The target is LptC, the periplasmic protein of the LPS export ABC transporter in Gammaproteobacteria.

Target sequence: MFYRTFLVLFLAISFQSWSQEYEIKSEYVEINTRDNQVIYKGDVQFLSEQINFSSNKLVVDQKQEQFSAEGNPINISYIADGQQITGTSMKLELFQNVLSLSGNVQLITGNNKIASDSIVIKLNND

Starting minibinder sequence: DETRYFIDIEKLENGKYKIILSVEDGDESMEIEIESETADEEAVLLLAGFLKALLQVIKKYLLN

This is the structural model for those sequences.
């Protein structure tokens, strides 16, 4: 019986790690099934293993394959392999493999800082 | 496969800098464009991994 109890606890931890590699919290959620769109509003928190961010609004549009977040500011954190990066912006958007941060963008890693009006990243892979 | 980095910095008329970082890693490529108050190549290189991870996390979890 001890093995079963330990396995249940281990599976519960592992299951949450596998099936919920991320979590979104917000005060309000609106779902538009016609457009496959979800709108999160109010103290929005995206939580994952390596990336966390907070915003006032998050729109996920799976039909258009678009993501957009707005905040004053959006706060972003990244932790991997002993590195910690934090950032702020007013907007965070993804469309067609182009990610943009805009509006008083600041990214900080240790003693290094990028301050910009916008950052655009395009990822191409097969 | 070898990761290759290319950085191009152009000073703009408004006194800001346009920084373009191109990263090639096998079949994958990434281009980062920044309009920045400063021209800090080292900071851009250190942040490239983060920006790629952010894009991939959004695609994987929210748009897949």
């Amino acid at each position: 019986m001890f093995y079963r109890t330990f396995l249940v606890l281990f599976l519960a931890i592992s299951f949450q790690s596998w099936s919920q590699e991320y979590e979104i919290k917000s005060e309000y959620v609106e779902i538009n099934t016609r457009d496959n769109q979800v709108i999160y509003k109010g103290d929005v928190q995206f939580l994952s293993e390596q990336i966390n961010f907070s915003s006032n609004k998050l729109v996920v549009d799976q039909k258009q394959e678009q993501f957009s977040a707005e905040g004053n500011p959006i706060n972003i954190s990244y932790i991997a392999d002993g590195q910690q990066i934090t950032g702020t912006s007013m907007k965070l958007e993804l469309f067609q493999n182009v990610l943009s941060l805009s509006g008083n963008v600041q990214l900080i890693t240790g003693n290094n800082k990028i301050a910009s009006d916008s950052i655009v990243i395009k990822l191409n892979n097969d | 496969d070898e990761t290759r980095y290319f950085i191009d910095i152009e000073k703009l008329e408004n006194g800001k800098y346009k920084i373009i970082l191109s990263v090639e890693d096998g079949d994958e490529s990434m281009e980062i464009e920044i309009e920045s108050e400063t021209a800090d190549e080292e900071a851009v290189l250190l942040l490239a991994g983060f920006l790629k991870a952010l894009l991939q996390v959004i695609k994987k979890y929210l748009l897949n």

All structures and binding effects described here are computed predictions, not measurements.

## Step 1: Y61R

Problem: Does the binder edit Y61R raise binding over the starting design, our first template?

Solution: It doesn't; it lowers predicted binding. On the binder's helix, Y61 hydrogen-bonds to target E21 and lies against E21, Y22, F46 and S48. Arginine makes a salt bridge with E21 and keeps Y22 but loses F46 and S48, so the charge pair apparently cannot replace the ring's packing.

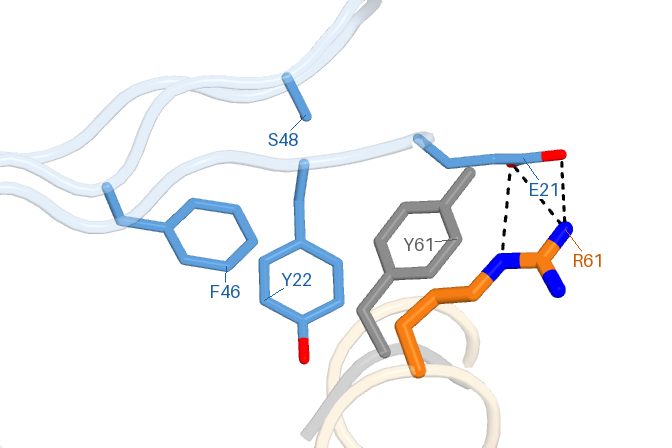
Y61R beside target E21, Y22, F46 and S48, with the old side chain gray, the new one orange and target residues blue. Dashes in these pictures mark polar contacts in a single prediction; the text counts only contacts that most of the models share.

## Step 2: L63F

Problem: What is the impact of L63F on binding strength?

Solution: Predicted binding strength decreases. Near the end of the helix, L63 rests on target E65, Q66, F67 and L94. The phenylalanine cannot be placed reliably, so contacts do not explain the loss.

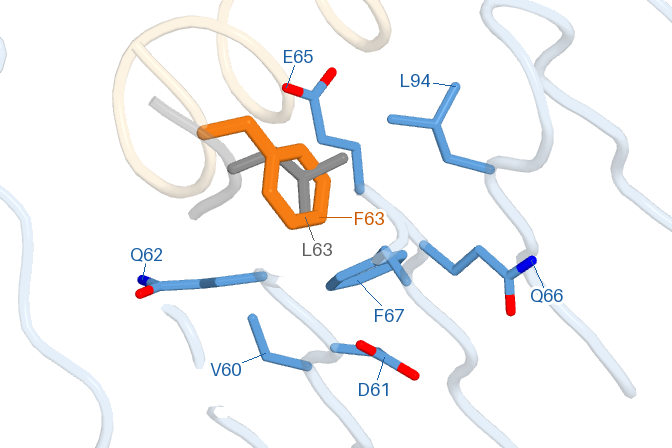
L63F with target E65, Q66, F67 and L94.

## Step 3: S29T, M30L, L47F, L62I

Problem: Is the variant with S29T, M30L, L47F and L62I a gain or a loss?

Solution: Seemingly a large predicted gain, and it becomes the template. On the helix, F47 keeps leucine's contacts with target I85, L107, T109 and I114 and adds I108, N112 and K113, while I62 touches fewer residues than L62 did. On the binder's third strand, T29 keeps the backbone hydrogen bond to target N124, and L30 holds L123 but releases I121. The ring's wider reach is a plausible cause, though this step isolates no edit.

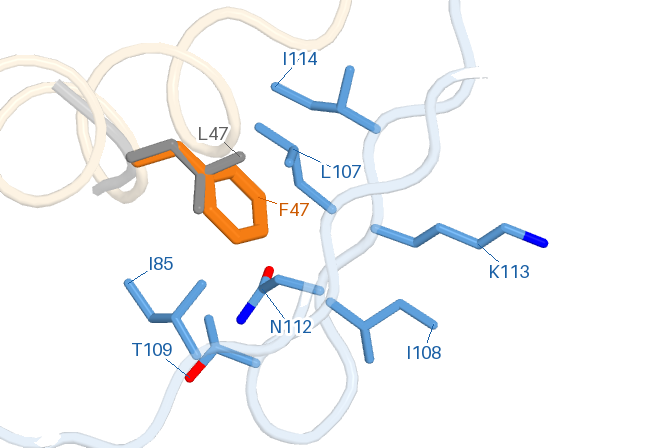
L47F with target I85, L107, T109 and I114.

## Step 4: E33K, E37N, F47A, L55V

Problem: Do E33K, E37N, F47A and L55V together raise binding?

Solution: They don't; predicted binding falls sharply. A47 only grazes target L107 and I114, vacating the patch the ring covered. V55, further along the helix, trades target I121 for L94. K33 keeps its backbone bond to target V120, and loop position 37 remains peripheral. The missing ring is the likeliest cause among the four.

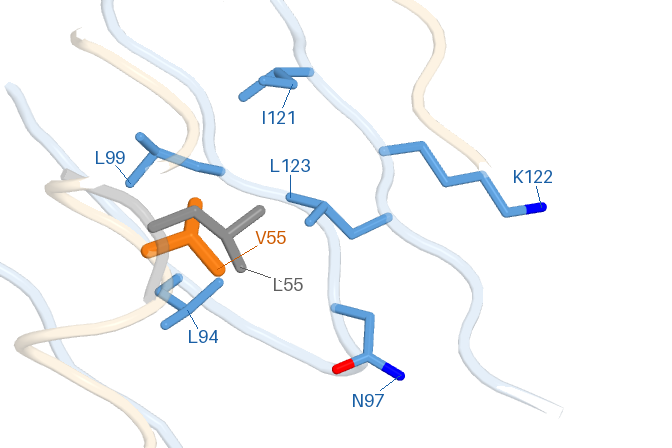
L55V with target L94, L99, I121 and L123.

## Step 5: L55Y

Problem: How does L55Y affect binding strength?

Solution: Predicted binding strength increases, and this is the new template. L55 touches target L99, I121 and L123. Tyrosine keeps all three, reaches L94, N97 and K122, and hydrogen-bonds to the backbone of N97. It probably suits this site because the ring covers hydrophobic surface while the hydroxyl finds a polar partner at the rim.

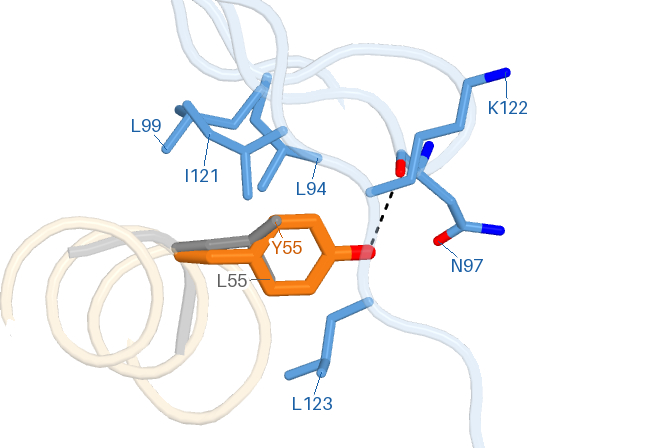
L55Y with target L94, N97, L99, I121, K122 and L123.

## Step 6: G49F

Problem: Would you call G49F a gain or a loss?

Solution: Seemingly a large predicted loss. The helix residue G49 hardly meets target Y78, and phenylalanine does pack against it. However, binder K16 loses its salt bridge to target D117, and backbone bonds to target V120 and D126 disappear. The added bulk may shift the binder out of its fit.

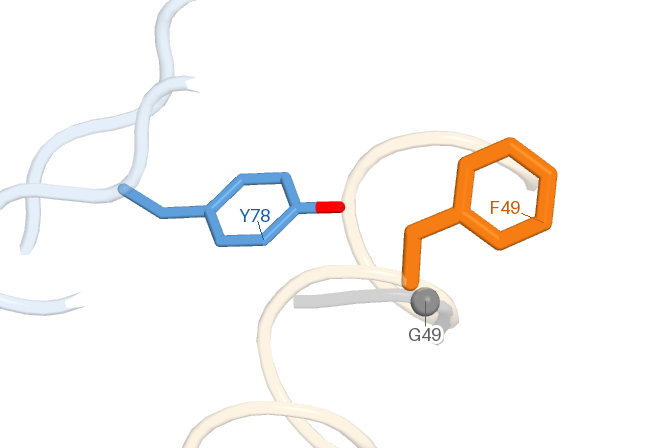
G49F with target Y78.

## Step 7: S22K

Problem: Does S22K raise binding?

Solution: It doesn't; predicted binding is flat. Neither serine nor lysine at this position on the binder's second strand makes lasting contact with the target, which probably explains the indifference. The template keeps S22.

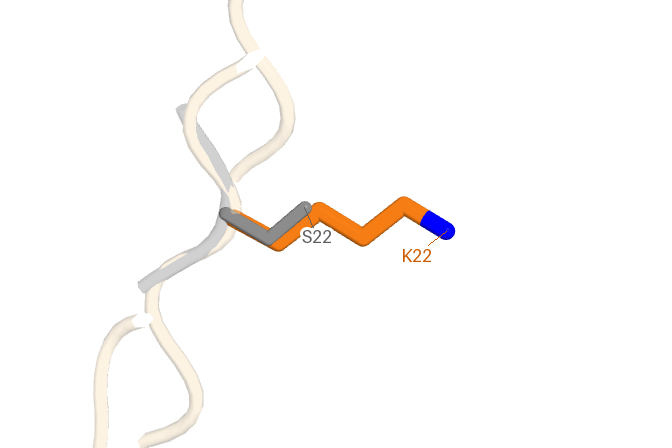
S22K, with no target residue close enough to draw.

## Step 8: E31K, E33L, F47T, F50L

Problem: What is the combined impact of E31K, E33L, F47T and F50L?

Solution: Predicted binding strength decreases steeply. Of the ring's broad patch, T47 retains only target L107, and L50, one helical turn away, loses target I76. K31 and L33 preserve their backbone bonds to target K122 and V120. Shrinking two neighbouring aromatics likely hollows out the interface, though their shares cannot be separated.

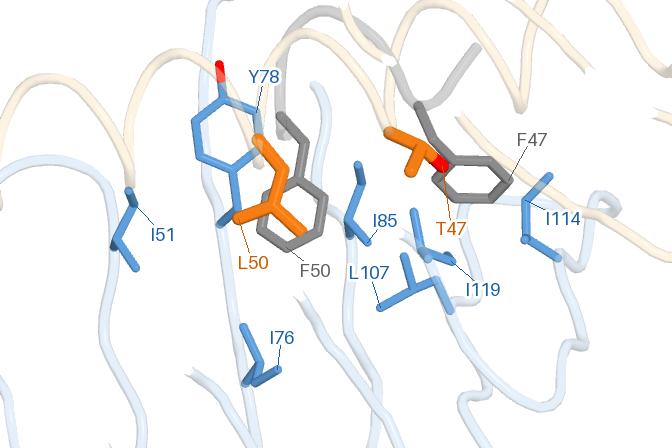
F50L and F47T with target I76, Y78, I85, L107 and I114.

## Step 9: V57T

Problem: Is V57T a gain or a loss, in your view?

Solution: Seemingly neither; the prediction is a wash. Threonine is branched like valine and sits on the same target residues, F46 and I51. Matching shape appears sufficient at this helix position, even with a hydroxyl added. The template keeps V57.

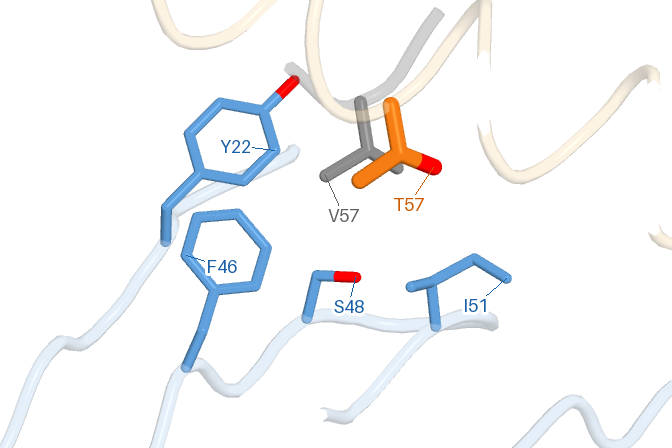
V57T with target F46 and I51.

## Step 10: I62L

Problem: Does I62L, a return to the starting residue, raise binding?

Solution: It doesn't; predicted binding holds level. Leucine loses target Y22 but keeps F46, V60, F67 and the backbone hydrogen bond to target Q62. This suggests that L62I contributed little in step 3. The template keeps I62.

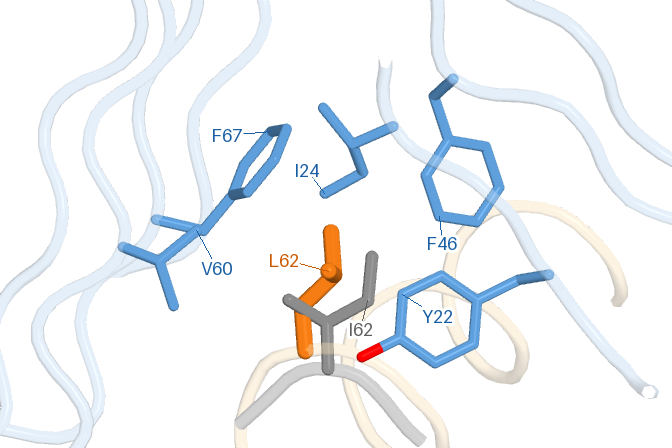
I62L with target Y22, F46, V60 and F67.

## Step 11: I34D

Problem: What does I34D do to binding strength?

Solution: Predicted binding strength drops sharply. From the third strand, I34 packs against target I114 and I119. Aspartate abandons both, and although it touches target S116 and bonds to the backbone of D117, it brings two negative charges together. The salt bridge from binder K16 and the backbone bond from binder E33 also go. Lost hydrophobic packing and repulsion probably both contribute.

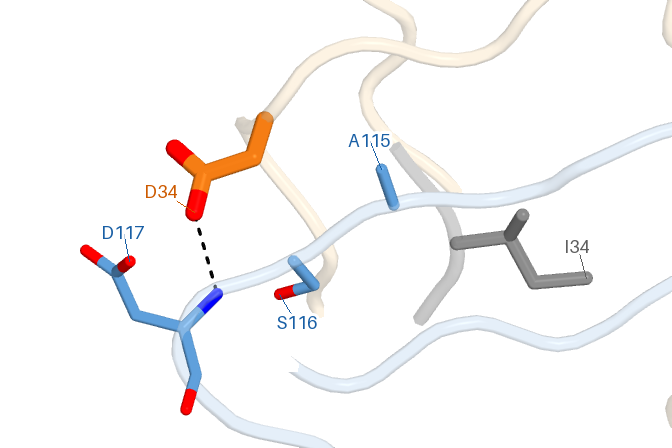
I34D with target A115, S116 and D117, the old binder laid onto the new pose.

## Step 12: Y61R

Problem: On the current template, is Y61R a gain or a loss?

Solution: Seemingly a predicted loss, as in step 1. Here Y61 packs against target Q20 and Y22 and hydrogen-bonds to both. Arginine keeps the packing and bonds to Q20's backbone, but loses the bond to Y22. Binder E35 also loses backbone bonds to target D117 and S118. The flexible side chain may anchor the helix less firmly than a ring.

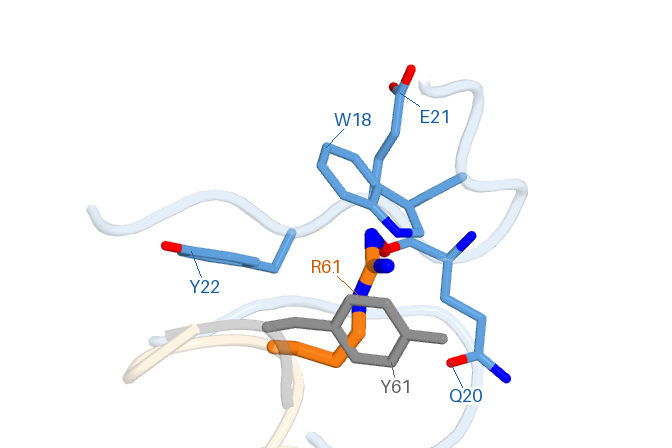
Y61R with target Q20, E21 and Y22.

## Step 13: E28D, E33N, E35S, Y61E

Problem: Do E28D, E33N, E35S and Y61E together raise binding?

Solution: They don't; they greatly lower predicted binding. On the third strand, D28 and N33 keep their contacts, while S35 removes a like-charge pairing with target D117 but loses the backbone bond to it. E61 gives up tyrosine's hydrogen bonds and puts negative charge beside target E21. That repulsion is a plausible contributor, but it is not tested alone.

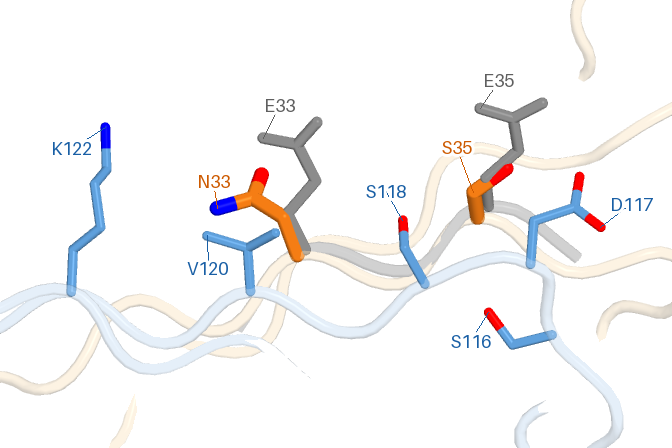
E35S and E33N with target S116, D117, S118 and V120.

## Step 14: D27N, T29S, F47I, Y55L

Problem: What is the impact of combining D27N, T29S, F47I and Y55L?

Solution: Predicted binding strength decreases greatly. I47 reaches only target L107 and I114. L55 loses target I121, K122 and the hydrogen bond to N97, undoing the edit of step 5. Loop residue N27 and strand residue S29 keep their backbone bonds to target D126 and N124, so the two lost rings probably account for most of the fall.

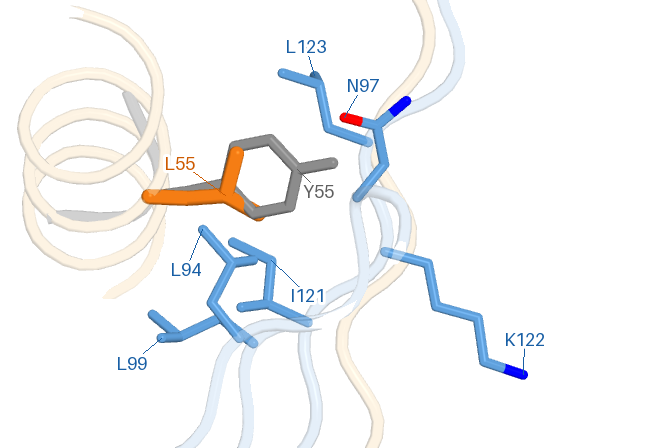
Y55L with target L94, N97, L99, I121, K122 and L123.

## Step 15: D27N, A39P, Y61R, L63F

Problem: Would you judge D27N, A39P, Y61R and L63F together a gain or a loss?

Solution: Seemingly neither; predicted binding is about the same, and the template stays. N27 keeps its backbone bond, and loop position 39 has no stable target contact before or after. R61 only brushes target Q20 and Y22, while F63 adds target V60, Q62 and L94 to leucine's contacts. That packing might offset the weaker position 61, but L63F alone hurt the starting design, so any benefit would depend on context.

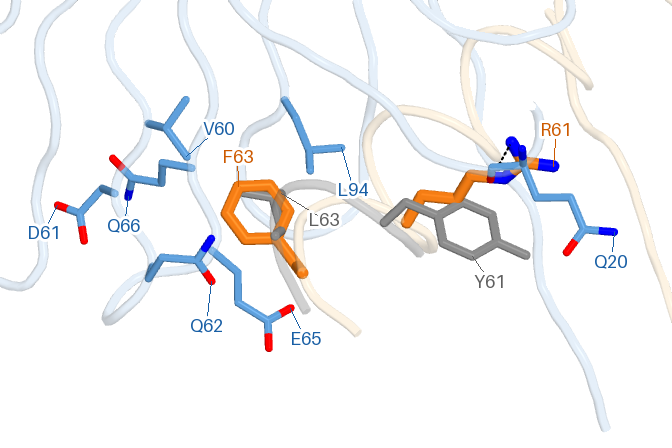
L63F and Y61R with target Q20, V60, Q62, E65, Q66 and L94.

## Step 16: F47M

Problem: Does F47M raise binding?

Solution: It doesn't; predicted binding goes down. Methionine retains target I85, L107, I108, T109 and I114, losing only K113, while binder L51 slips off L107. With such similar contacts, the ring's advantage probably lies in its flat, rigid bulk. This single edit supports a role for F47 in step 3.

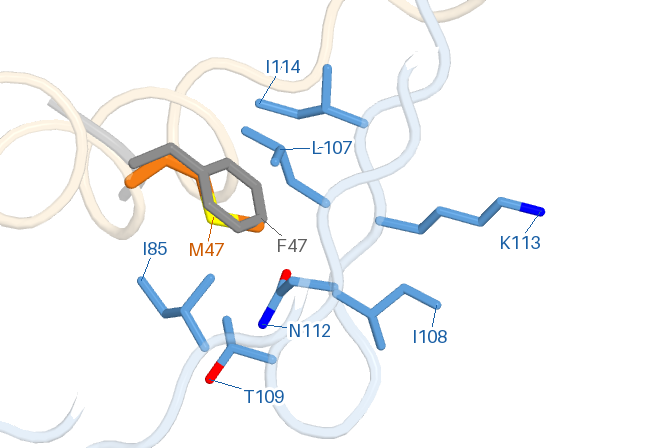
F47M with target I85, L107, I108, T109, K113 and I114.

## Step 17: I62V

Problem: How does I62V affect binding strength?

Solution: Predicted binding strength is essentially unaffected. Though smaller, valine still meets target Y22, F46, V60 and F67 and keeps the backbone bond to target Q62. This site appears to accept any of the three branched aliphatic residues. The template keeps I62.

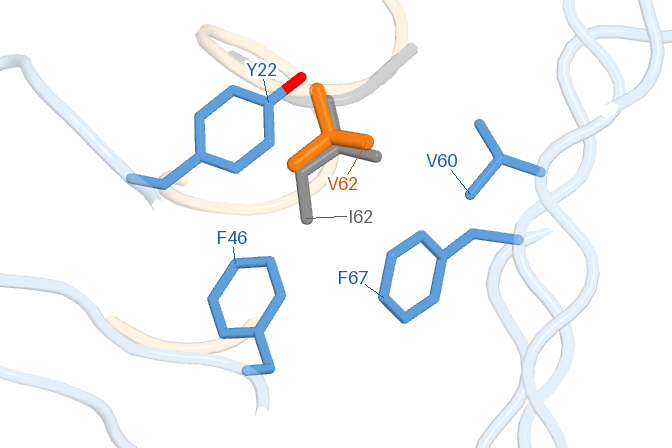
I62V with target Y22, F46, V60 and F67.

## Step 18: L30F

Problem: Is L30F a gain or a loss?

Solution: Seemingly a predicted loss. Like leucine, phenylalanine touches only target L123, so its extra size buys no new partner. Backbone bonds from binder D27 and E35 to target D126 and D117 vanish, hinting that the ring disturbs the pairing of the strands.

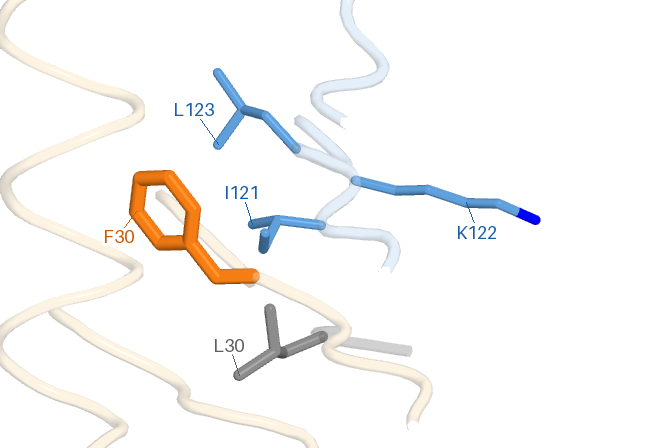
L30F with target I121, K122 and L123.

## Step 19: L30M, E33A, S36D, L46V

Problem: Do L30M, E33A, S36D and L46V together raise binding?

Solution: They don't; they lower predicted binding. M30 regains target I121 and A33 keeps its backbone bond. However, D36, at the strand's end, loses serine's hydrogen bond to target A115, and V46 on the helix keeps target N112 but loses the backbone bond to Q83. Either lost bond could contribute.

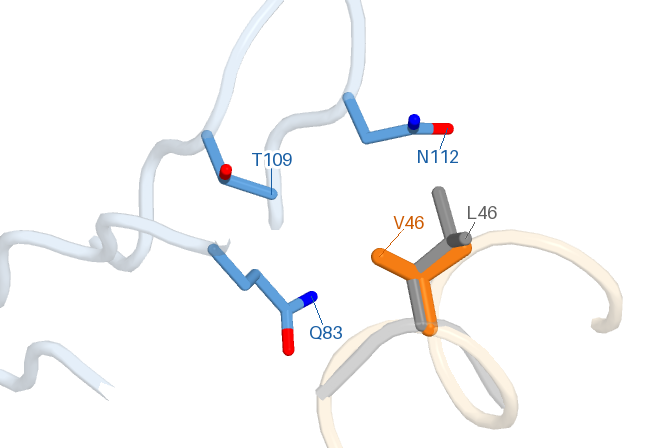
L46V with target Q83, T109 and N112.

## What the target wants

The best design is the template from step 5, carrying S29T, M30L, L47F, L55Y and L62I. It is predicted to bind far better than the start, with a confidently modelled interface.

Final sequence: DETRYFIDIEKLENGKYKIILSVEDGDETLEIEIESETADEEAVLLFAGFLKALYQVIKKYILN

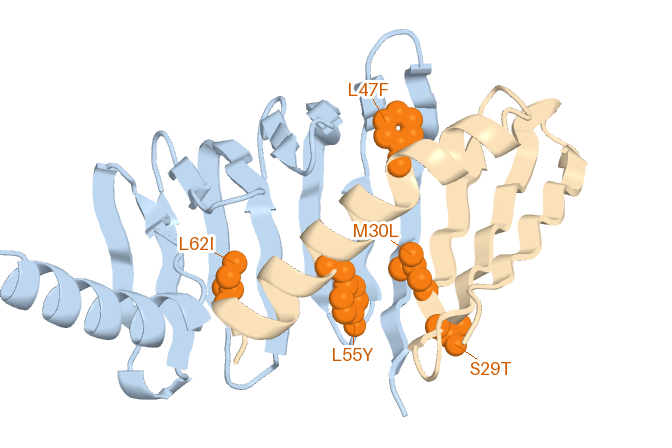
The whole final complex, with the target pale blue, the binder pale orange and side chains that differ from the start as orange spheres.

The predictions favor a binder strand that pairs backbone to backbone with the target from A115 to D126. Binder positions 29, 31 and 33 keep those bonds through changes of side chain. Position 34 favors a hydrophobic residue against target I114 and I119, and position 30 prefers leucine to phenylalanine.

On the binder's helix, the predictions favor aromatics: phenylalanine at 47 over target I85, L107 and I114, tyrosine at 55 reaching target N97, and tyrosine at 61 beside target Y22. F50 packs broadly too, though it is never edited alone. Position 62 accepts isoleucine, leucine or valine, and 57 accepts valine or threonine.

Rings do not help everywhere, and the predictions argue against phenylalanine at binder position 49. They also disfavor smaller side chains at 47 or 55, aspartate at 34 beside target D117, and probably any charged replacement for Y61.